Nanobody variants against a MerR family transcriptional regulator

The target is a MerR family transcriptional regulator from Gammaproteobacteria, or possibly one domain of it.

Target sequence: MTRKMQTVIRGEILEEEVVLTLGELCRVCRLPADELLVMVDEGIIEPLERGPTTQWRFHGASVRRVHRAVQLHRDLGVNWAGAALALELLEEMESLRQRLQRLEGHP

Starting nanobody, numbered sequentially rather than by an antibody scheme: DVQLVESGGGLVQAGGSLRLSCAASGFTFSFYLMYWGRQAPGKGREWVSGIGPRGNKTAYASSVKGRFTISRDNAKNTLYLQMNNLKPEDTALYYCARLSISLENGILIVSFHWGQGTQVTVSS

Structure prediction before any mutation:
């Protein structure tokens, strides 16, 4: 069975220096806080500094990771741990592809 | 053709153990993320566990963590699920699945194939 998923990157308008509170991340991603907390526990996203959740701040790139994880969770039927595993593999493949492209660009 | 054949299911008493196997053929097994799913009668499909291509990264549903162990033998093209301390709620049809995930022109493409499954029945 083959499925096509399109990743809509809401974080494409967010610059590297933008930071979000947990509440702002919930609002941008349209997810309840308890789901985002699970994603932190599974390593899908990480707060910039450890501490109480009210002090958590997230880099704007976290929005892209959340959206990819949600697509994997919904479309593959995996829980957040399974989505984290799949996301790590996808990111490793993207990194390898970028390194190969640079090598082929230096004949 | 991709083929996935599960075996090792059966009837077991609560607290017992079973080891499931999934024989893979028709593709390069070591390139793919694999997982186990299950479907209990009258319920939707539930993801159980996943394992990366090299076998060094694993993930588990909370309901089975600490009791089930996923593994793979890439030389034998075989995926395994060791199930310990089985409970009646583990009763289900268990199936293995091959996943591939790629990004083409900003679009995630997910392909997966799954086997017919092997029945596990846990009596109380």
């Amino acid at each position: 069975m083959t499925r096509k998923m399109q990743t809509v990157i809401r974080g494409e308008i967010l610059e590297e220096e933008v930071v979000l509170t947990l509440g702002e991340l919930c609002r941008v991603c349209r997810l309840p806080a308890d789901e985002l907390l699970v994603m932190v526990d599974e390593g899908i996203i990480e707060p910039l500094e450890r501490g109480p959740t009210t002090q958590w701040r997230f880099h704007g790139a976290s929005v892209r990771r959340v959206h990819r994880a949600v697509q994997l969770h919904r479309d593959l039927g995996v829980n957040w741990a399974g989505a984290a595993l799949a996301l790590e593999l996808l990111e490793e493949m993207e990194s390898l592809r970028q390194r190969l492209q640079r090598l082929e660009g230096h004949p | 053709d991709v083929q996935l054949v599960e075996s090792g299911g059966g009837l077991v008493q609560a607290g017992g153990s079973l080891r499931l196997s999934c024989a893979a053929s028709g593709f390069t097994f070591s390139f793919y993320l694999m997982y186990w799913g299950r479907q209990a009668p009258g319920k939707g499909r539930e993801w159980v566990s996943g394992i990366g291509p090299r076998g060094n990264k694993t993930a588990y549903a909370s309901s089975v963590k600490g009791r089930f162990t996923i593994s793979r033998d890439n030389a034998k093209n075989t995926l395994y699920l060791q199930m310990n301390n089985l409970k009646p709620e583990d009763t289900a049809l268990y199936y293995c699945a091959r996943l591939s995930i790629s990004l083409e022109n900003g679009i995630l493409i997910v392909s997966f194939h799954w086997g017919q499954g092997t029945q596990v029945t846990v009596s109380s």

All structures and binding outcomes here are computed predictions, and none comes from an assay.

Trial 1 makes the replacement R54→K in the binder's CDR2, where the arginine forms a salt bridge with target E92. The prediction: no change in binding, so the starting design remains the current lead. The lysine has no lasting contact with the target, which suggests that this bridge contributes little.

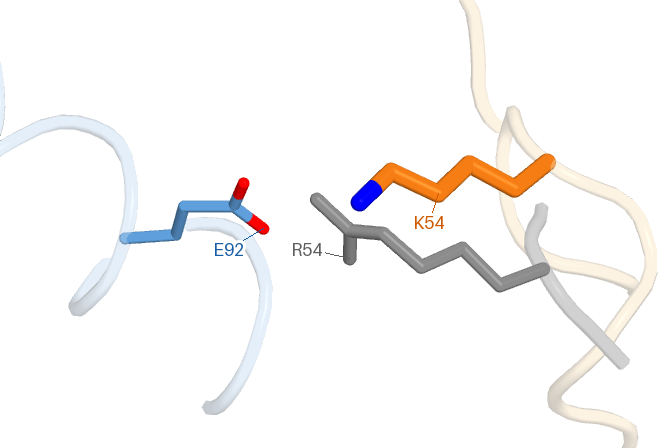
R54→K beside target E92, with the old side chain in gray, the new one in orange and the target's residues in blue. Each close-up shows one of several predicted models, with close polar atoms joined by dashes; the text goes by what most predictions agree on, which may be fewer bonds.

Trial 2 is L99→D in CDR3, where the leucine grazes target L76. When it is introduced, the predicted complex is weaker. The variant cannot be placed reliably on the target, but a charge next to a hydrophobic side chain is a plausible cost.

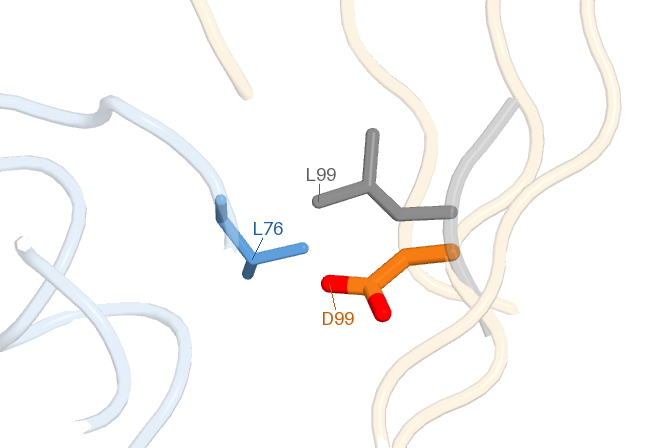
L99→D with target L76.

Trial 3 pairs G106→L and L108→R in CDR3. The glycine has no regular target partner, while the leucine rests on target L90. With both in place, predicted binding is weaker than for the current lead. The new contacts are uncertain. Arginine may suit the nonpolar L90 poorly, or the loop may need glycine's flexibility.

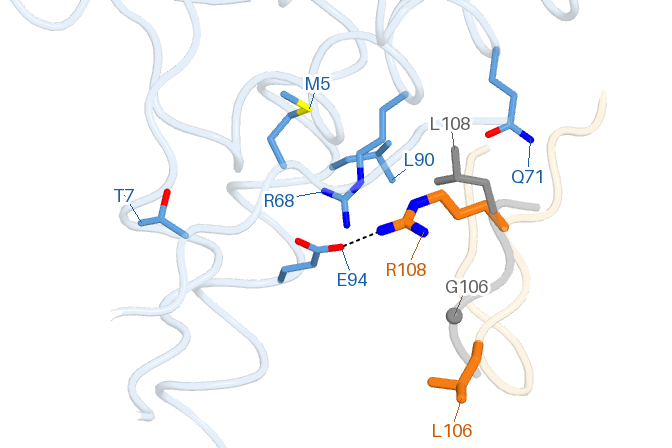
G106→L and L108→R, with target residues including Q71, L90 and E94.

Trial 4 is A59→Y in CDR2, where the alanine lies against target A81 and L85. It is likely a setback. No dependable complex emerges, perhaps because an aromatic ring cannot fit where a methyl group meets the target helix.

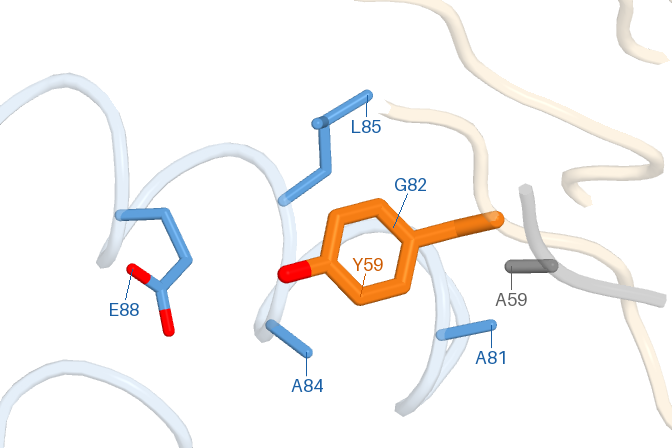
A59→Y with target A81, G82, A84, L85 and E88.

Trial 5, K57→R, changes a CDR2 lysine that forms a salt bridge with target E88. It is predicted to be binding-neutral and is not kept. Arginine makes the same bridge, so either positive side chain appears to serve.

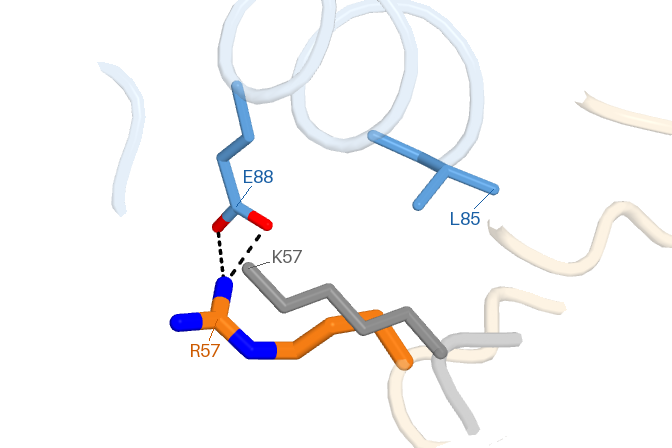
K57→R with target L85 and E88.

Trial 6 combines I51→F and A59→V in CDR2. The isoleucine brushes target L85, and the alanine sits on target A81 and L85. The prediction: a worse binder. Its placement is unresolved. Valine may crowd the helix, though the phenylalanine could equally be responsible.

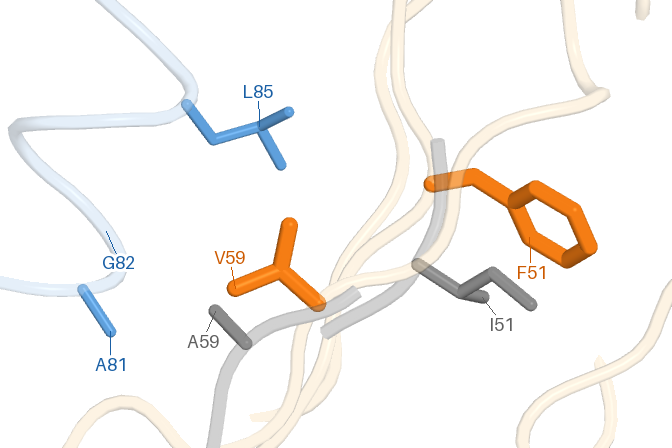
I51→F and A59→V with target A81, G82 and L85.

Trial 7 makes L108→Y and V110→L, at CDR3 residues that contact target L90 and L76 respectively. When they are introduced, the modelled complex is about as tight as before, and neither is kept. Binder Y108 touches target I9, G11, L90 and E94, and binder L110 touches target I9. Their backbones hydrogen-bond to those of target I9 and T7 respectively. Binder I107 also meets target V8, and binder S111 meets target K4. These contacts near the target's N-terminus may only offset the loss of position 110's packing on L76.

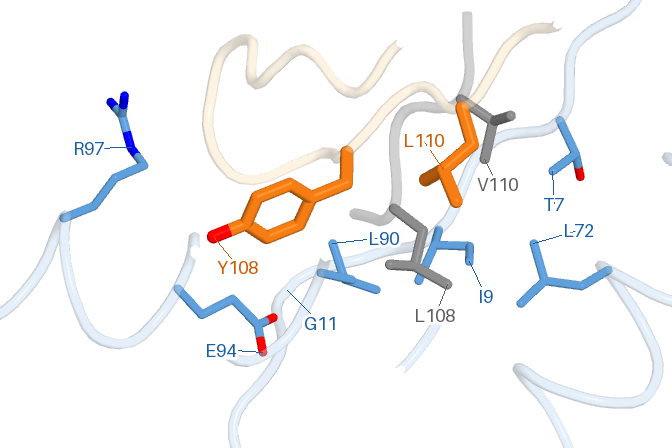
L108→Y and V110→L with target residues including T7, I9, G11 and L90, the old binder overlaid on the new pose.

Trial 8 is A59→L, again at the alanine facing target A81 and L85. With leucine in place, binding is expected to be weaker than for the current lead. No clear binding arrangement is found. As with tyrosine, lack of room is the likely reason.

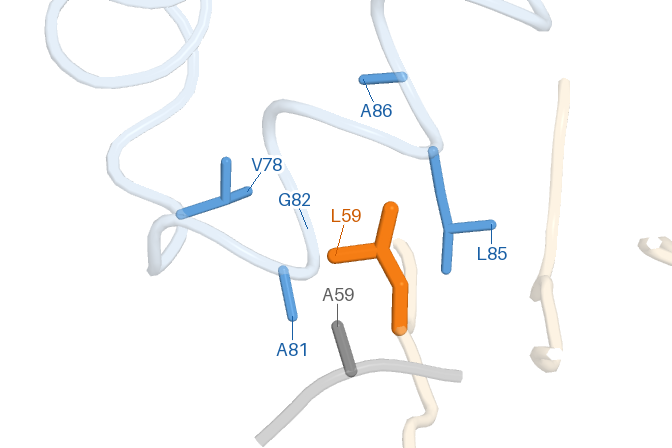
A59→L with target V78, A81, G82, L85 and A86.

Trial 9 joins L103→Q and S111→I in CDR3. The leucine leans on target E94, and the serine has no persistent contact. The pair is likely a wash and is not carried forward. The glutamine hydrogen-bonds to target R64 and R68, the isoleucine finds no partner, and binder L108 gains contact with target L72. The new polar bonds may be worth about as much as the packing they replace.

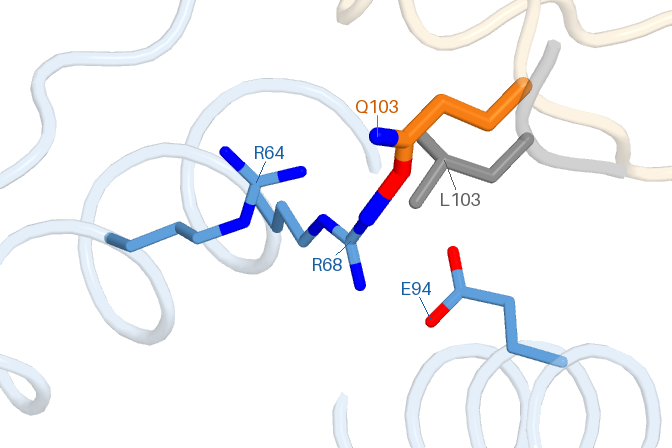
L103→Q with target R64, R68 and E94, the old binder overlaid on the new pose.

Trial 10 makes I51→P, where the isoleucine lightly touches target L85, and G106→R, where the glycine makes no stable contact. Together they are a predicted loss for binding. There is no trustworthy pose to explain this, although adding a proline or removing a glycine could each distort the binder's backbone.

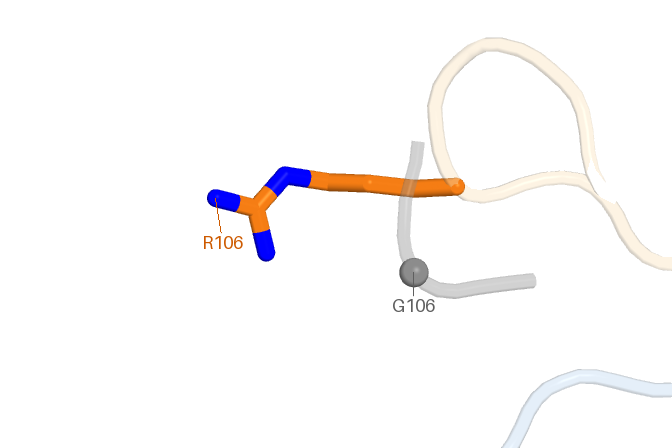
G106→R overlaid on the earlier design's pose, with no target residue near enough to draw.

Trial 11 combines A59→S, facing target A81 and L85, with S102→I, at a CDR3 serine without a regular target partner. The prediction: a worse binder. Its contacts cannot be assigned. Serine is small, so its polarity is a likelier problem than its bulk, but the isoleucine may be the cause instead.

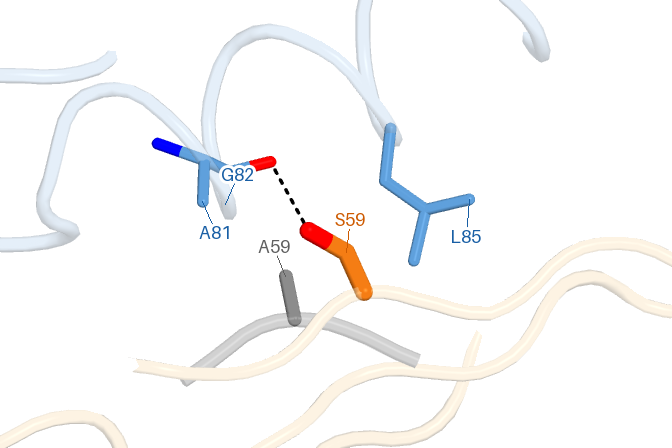
A59→S with target A81, G82 and L85.

Trial 12 is K57→V, at the lysine paired with target E88. When it is introduced, the computed complex is weaker, with no well-defined geometry. Valine cannot form a salt bridge, and since arginine is tolerated, the position seems to need a long, positive side chain.

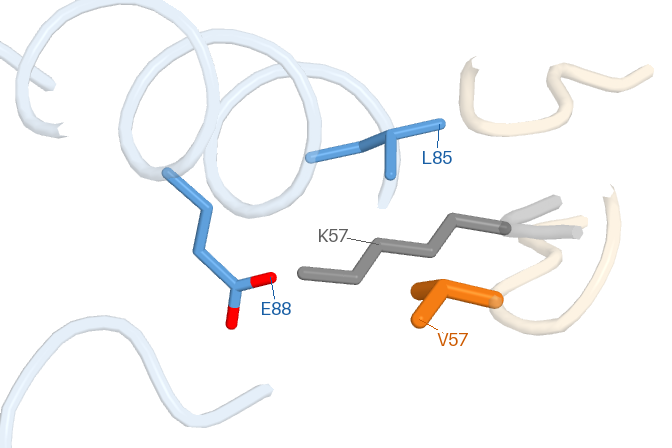
K57→V with target L85 and E88.

Trial 13 makes G52→L in CDR2 and I101→L in CDR3. The glycine skims target L85, and the isoleucine packs against target L90. With both in place, predicted binding is stronger than for the current lead, and this variant takes over. The pose shifts: binder L52 packs against target L85, while binder L101 lightly touches target A86, L89, L90 and M93. Better hydrophobic cover of L85 is a plausible reason, but neither replacement is tested alone.

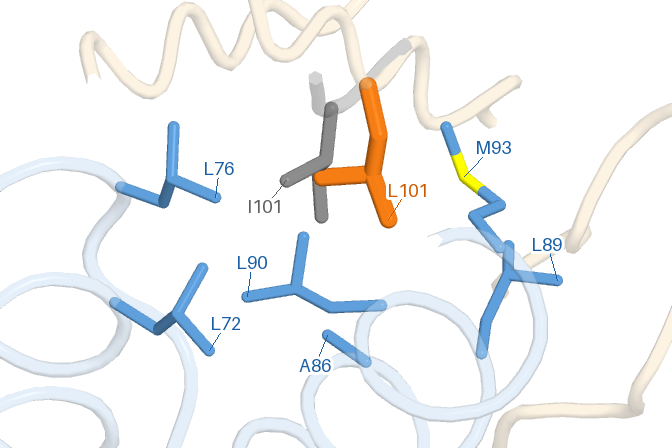
I101→L with target residues including A86, L89, L90 and M93.

Trial 14 adds G50→W and A59→I to the new lead's CDR2. The glycine just reaches target L85, and the alanine rests on target A81 and L85. The pair is likely a major setback. The binder has no reliable placement, possibly because two enlarged side chains hold it off the helix.

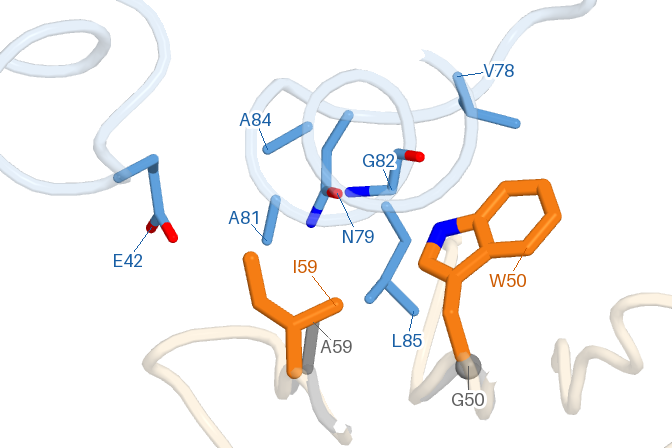
G50→W and A59→I overlaid on the earlier design's pose, with target residues including V78, A81, G82 and L85.

Trial 15 makes A59→I alone, at the same contact with target A81 and L85. It is a large predicted loss for binding, again without a settled pose. Isoleucine is therefore enough to do severe damage, probably by crowding, and the effect of tryptophan at binder position 50 remains unknown.

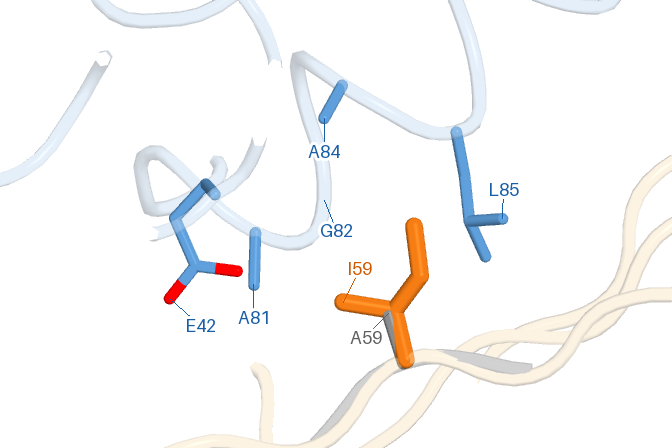
A59→I overlaid on the earlier design's pose, with target E42, A81, G82, A84 and L85.

Trial 16 is V110→P in CDR3, where the valine lies on target L76. The prediction: a better binder, which becomes the current lead. Proline keeps the L76 contact, and the backbone of binder L108 gains a hydrogen bond to target Q71. The proline ring restricts the backbone and may hold the loop in a shape that favors this bond.

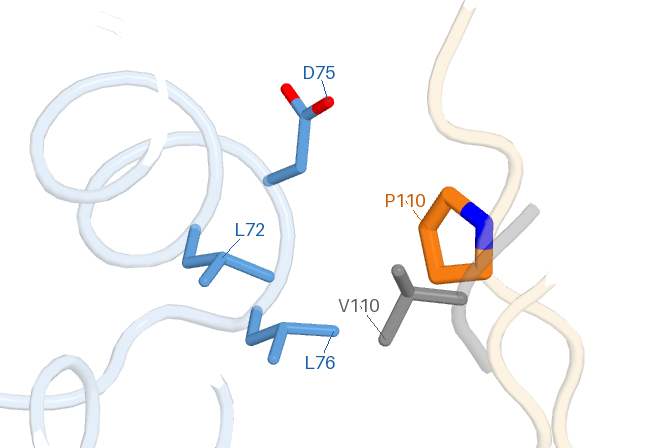
V110→P with target L72, D75 and L76.

Trial 17 pairs G50→L, at the glycine grazing target L85, with S100→D, at a CDR3 serine with no lasting contact. When they are introduced, the predicted complex is tighter, and both are kept. Binder L50 packs against target G82 and L85, while the aspartate has no regular partner. Binder K57 gains contact with target L85, and binder P110 with target D75. In exchange, binder L33, Y35 and L52 lose their packing against target L85, V78 and E88 respectively. Leucine plausibly fills the space over G82, which has no side chain, though the aspartate may also contribute.

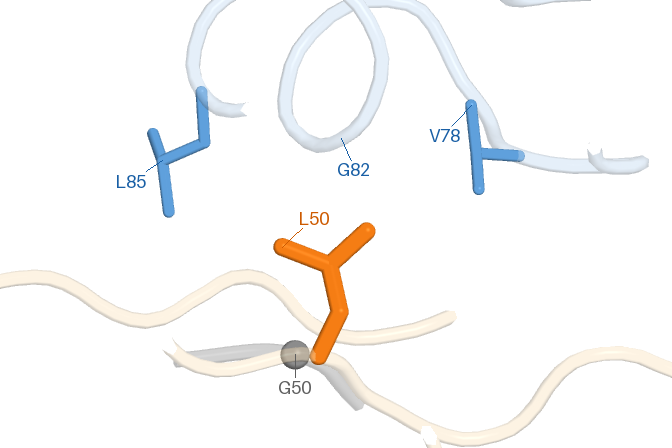
G50→L with target V78, G82 and L85.

Trial 18 combines A59→I and L103→R. In the current lead, the alanine touches target A81 and the leucine touches target L90 and E94. With both in place, predicted binding is far weaker, and the lead stands. The new contacts are undetermined. Isoleucine's earlier effect could account for the result, so little can be concluded about the arginine.

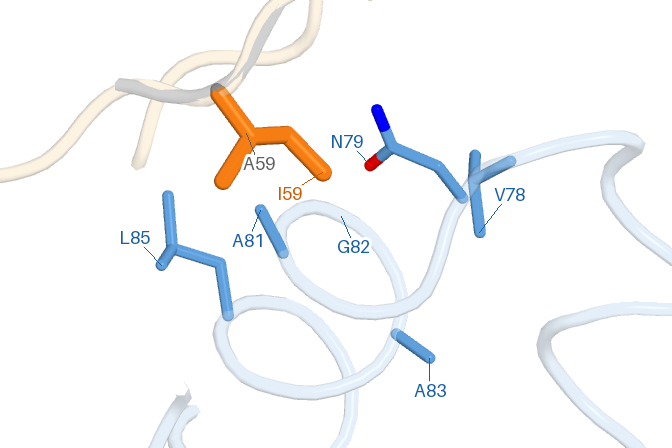
A59→I overlaid on the earlier design's pose, with target residues including N79, A81, G82 and L85.

The best design overall comes from trial 17. It carries G50→L, G52→L, S100→D, I101→L and V110→P, and is predicted to bind far better than the start, with a confidently modelled interface.

Final sequence: DVQLVESGGGLVQAGGSLRLSCAASGFTFSFYLMYWGRQAPGKGREWVSLILPRGNKTAYASSVKGRFTISRDNAKNTLYLQMNNLKPEDTALYYCARLDLSLENGILIPSFHWGQGTQVTVSS

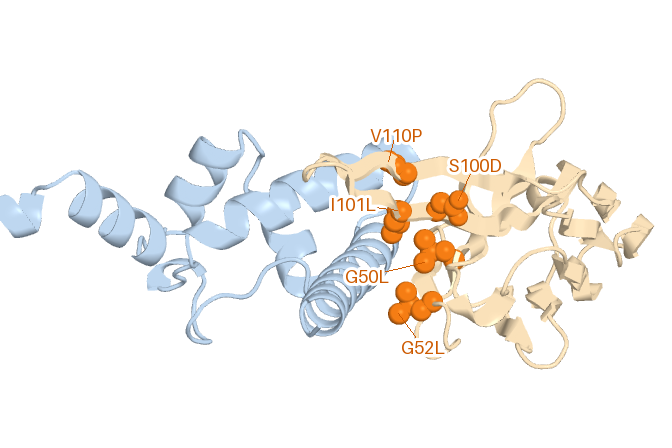
The whole final complex, with the target in pale blue, the binder in pale orange and the side chains that differ from the start as orange spheres.

The predictions favor a binder that covers the target's largely hydrophobic surface from L72 to L90 with nonpolar side chains. Binder L50 and L52 cover target L85, and binder L33, P53, L101, L103 and L108 spread over target A86, L89 and L90. Binder Y35, L99, P110 and F112 surround target L76, while framework W47 lies on target V78, N79 and G82. Several of these binder positions are never varied, so their role rests on the modelled structure alone. Proline is preferred at binder position 110, whereas the leucines at 50, 52 and 101 are supported only as parts of paired replacements.

Among polar contacts, the predictions favor lysine or arginine at binder position 57 to pair with target E88, while the bridge from position 54 appears dispensable. Hydrogen bonds link binder Y35 to the backbone of target L76, and the backbones of binder Y60 and L108 to target N79 and Q71 respectively. Binder position 59 is best left as alanine, since every variant that changes it fares worse. The clearest things to avoid in the binder are bulk at 59, aspartate at 99 and loss of the long, positive side chain at 57. Replacing I51 or G106, or putting arginine at 108, is also suspect, though those changes are seen only in combination.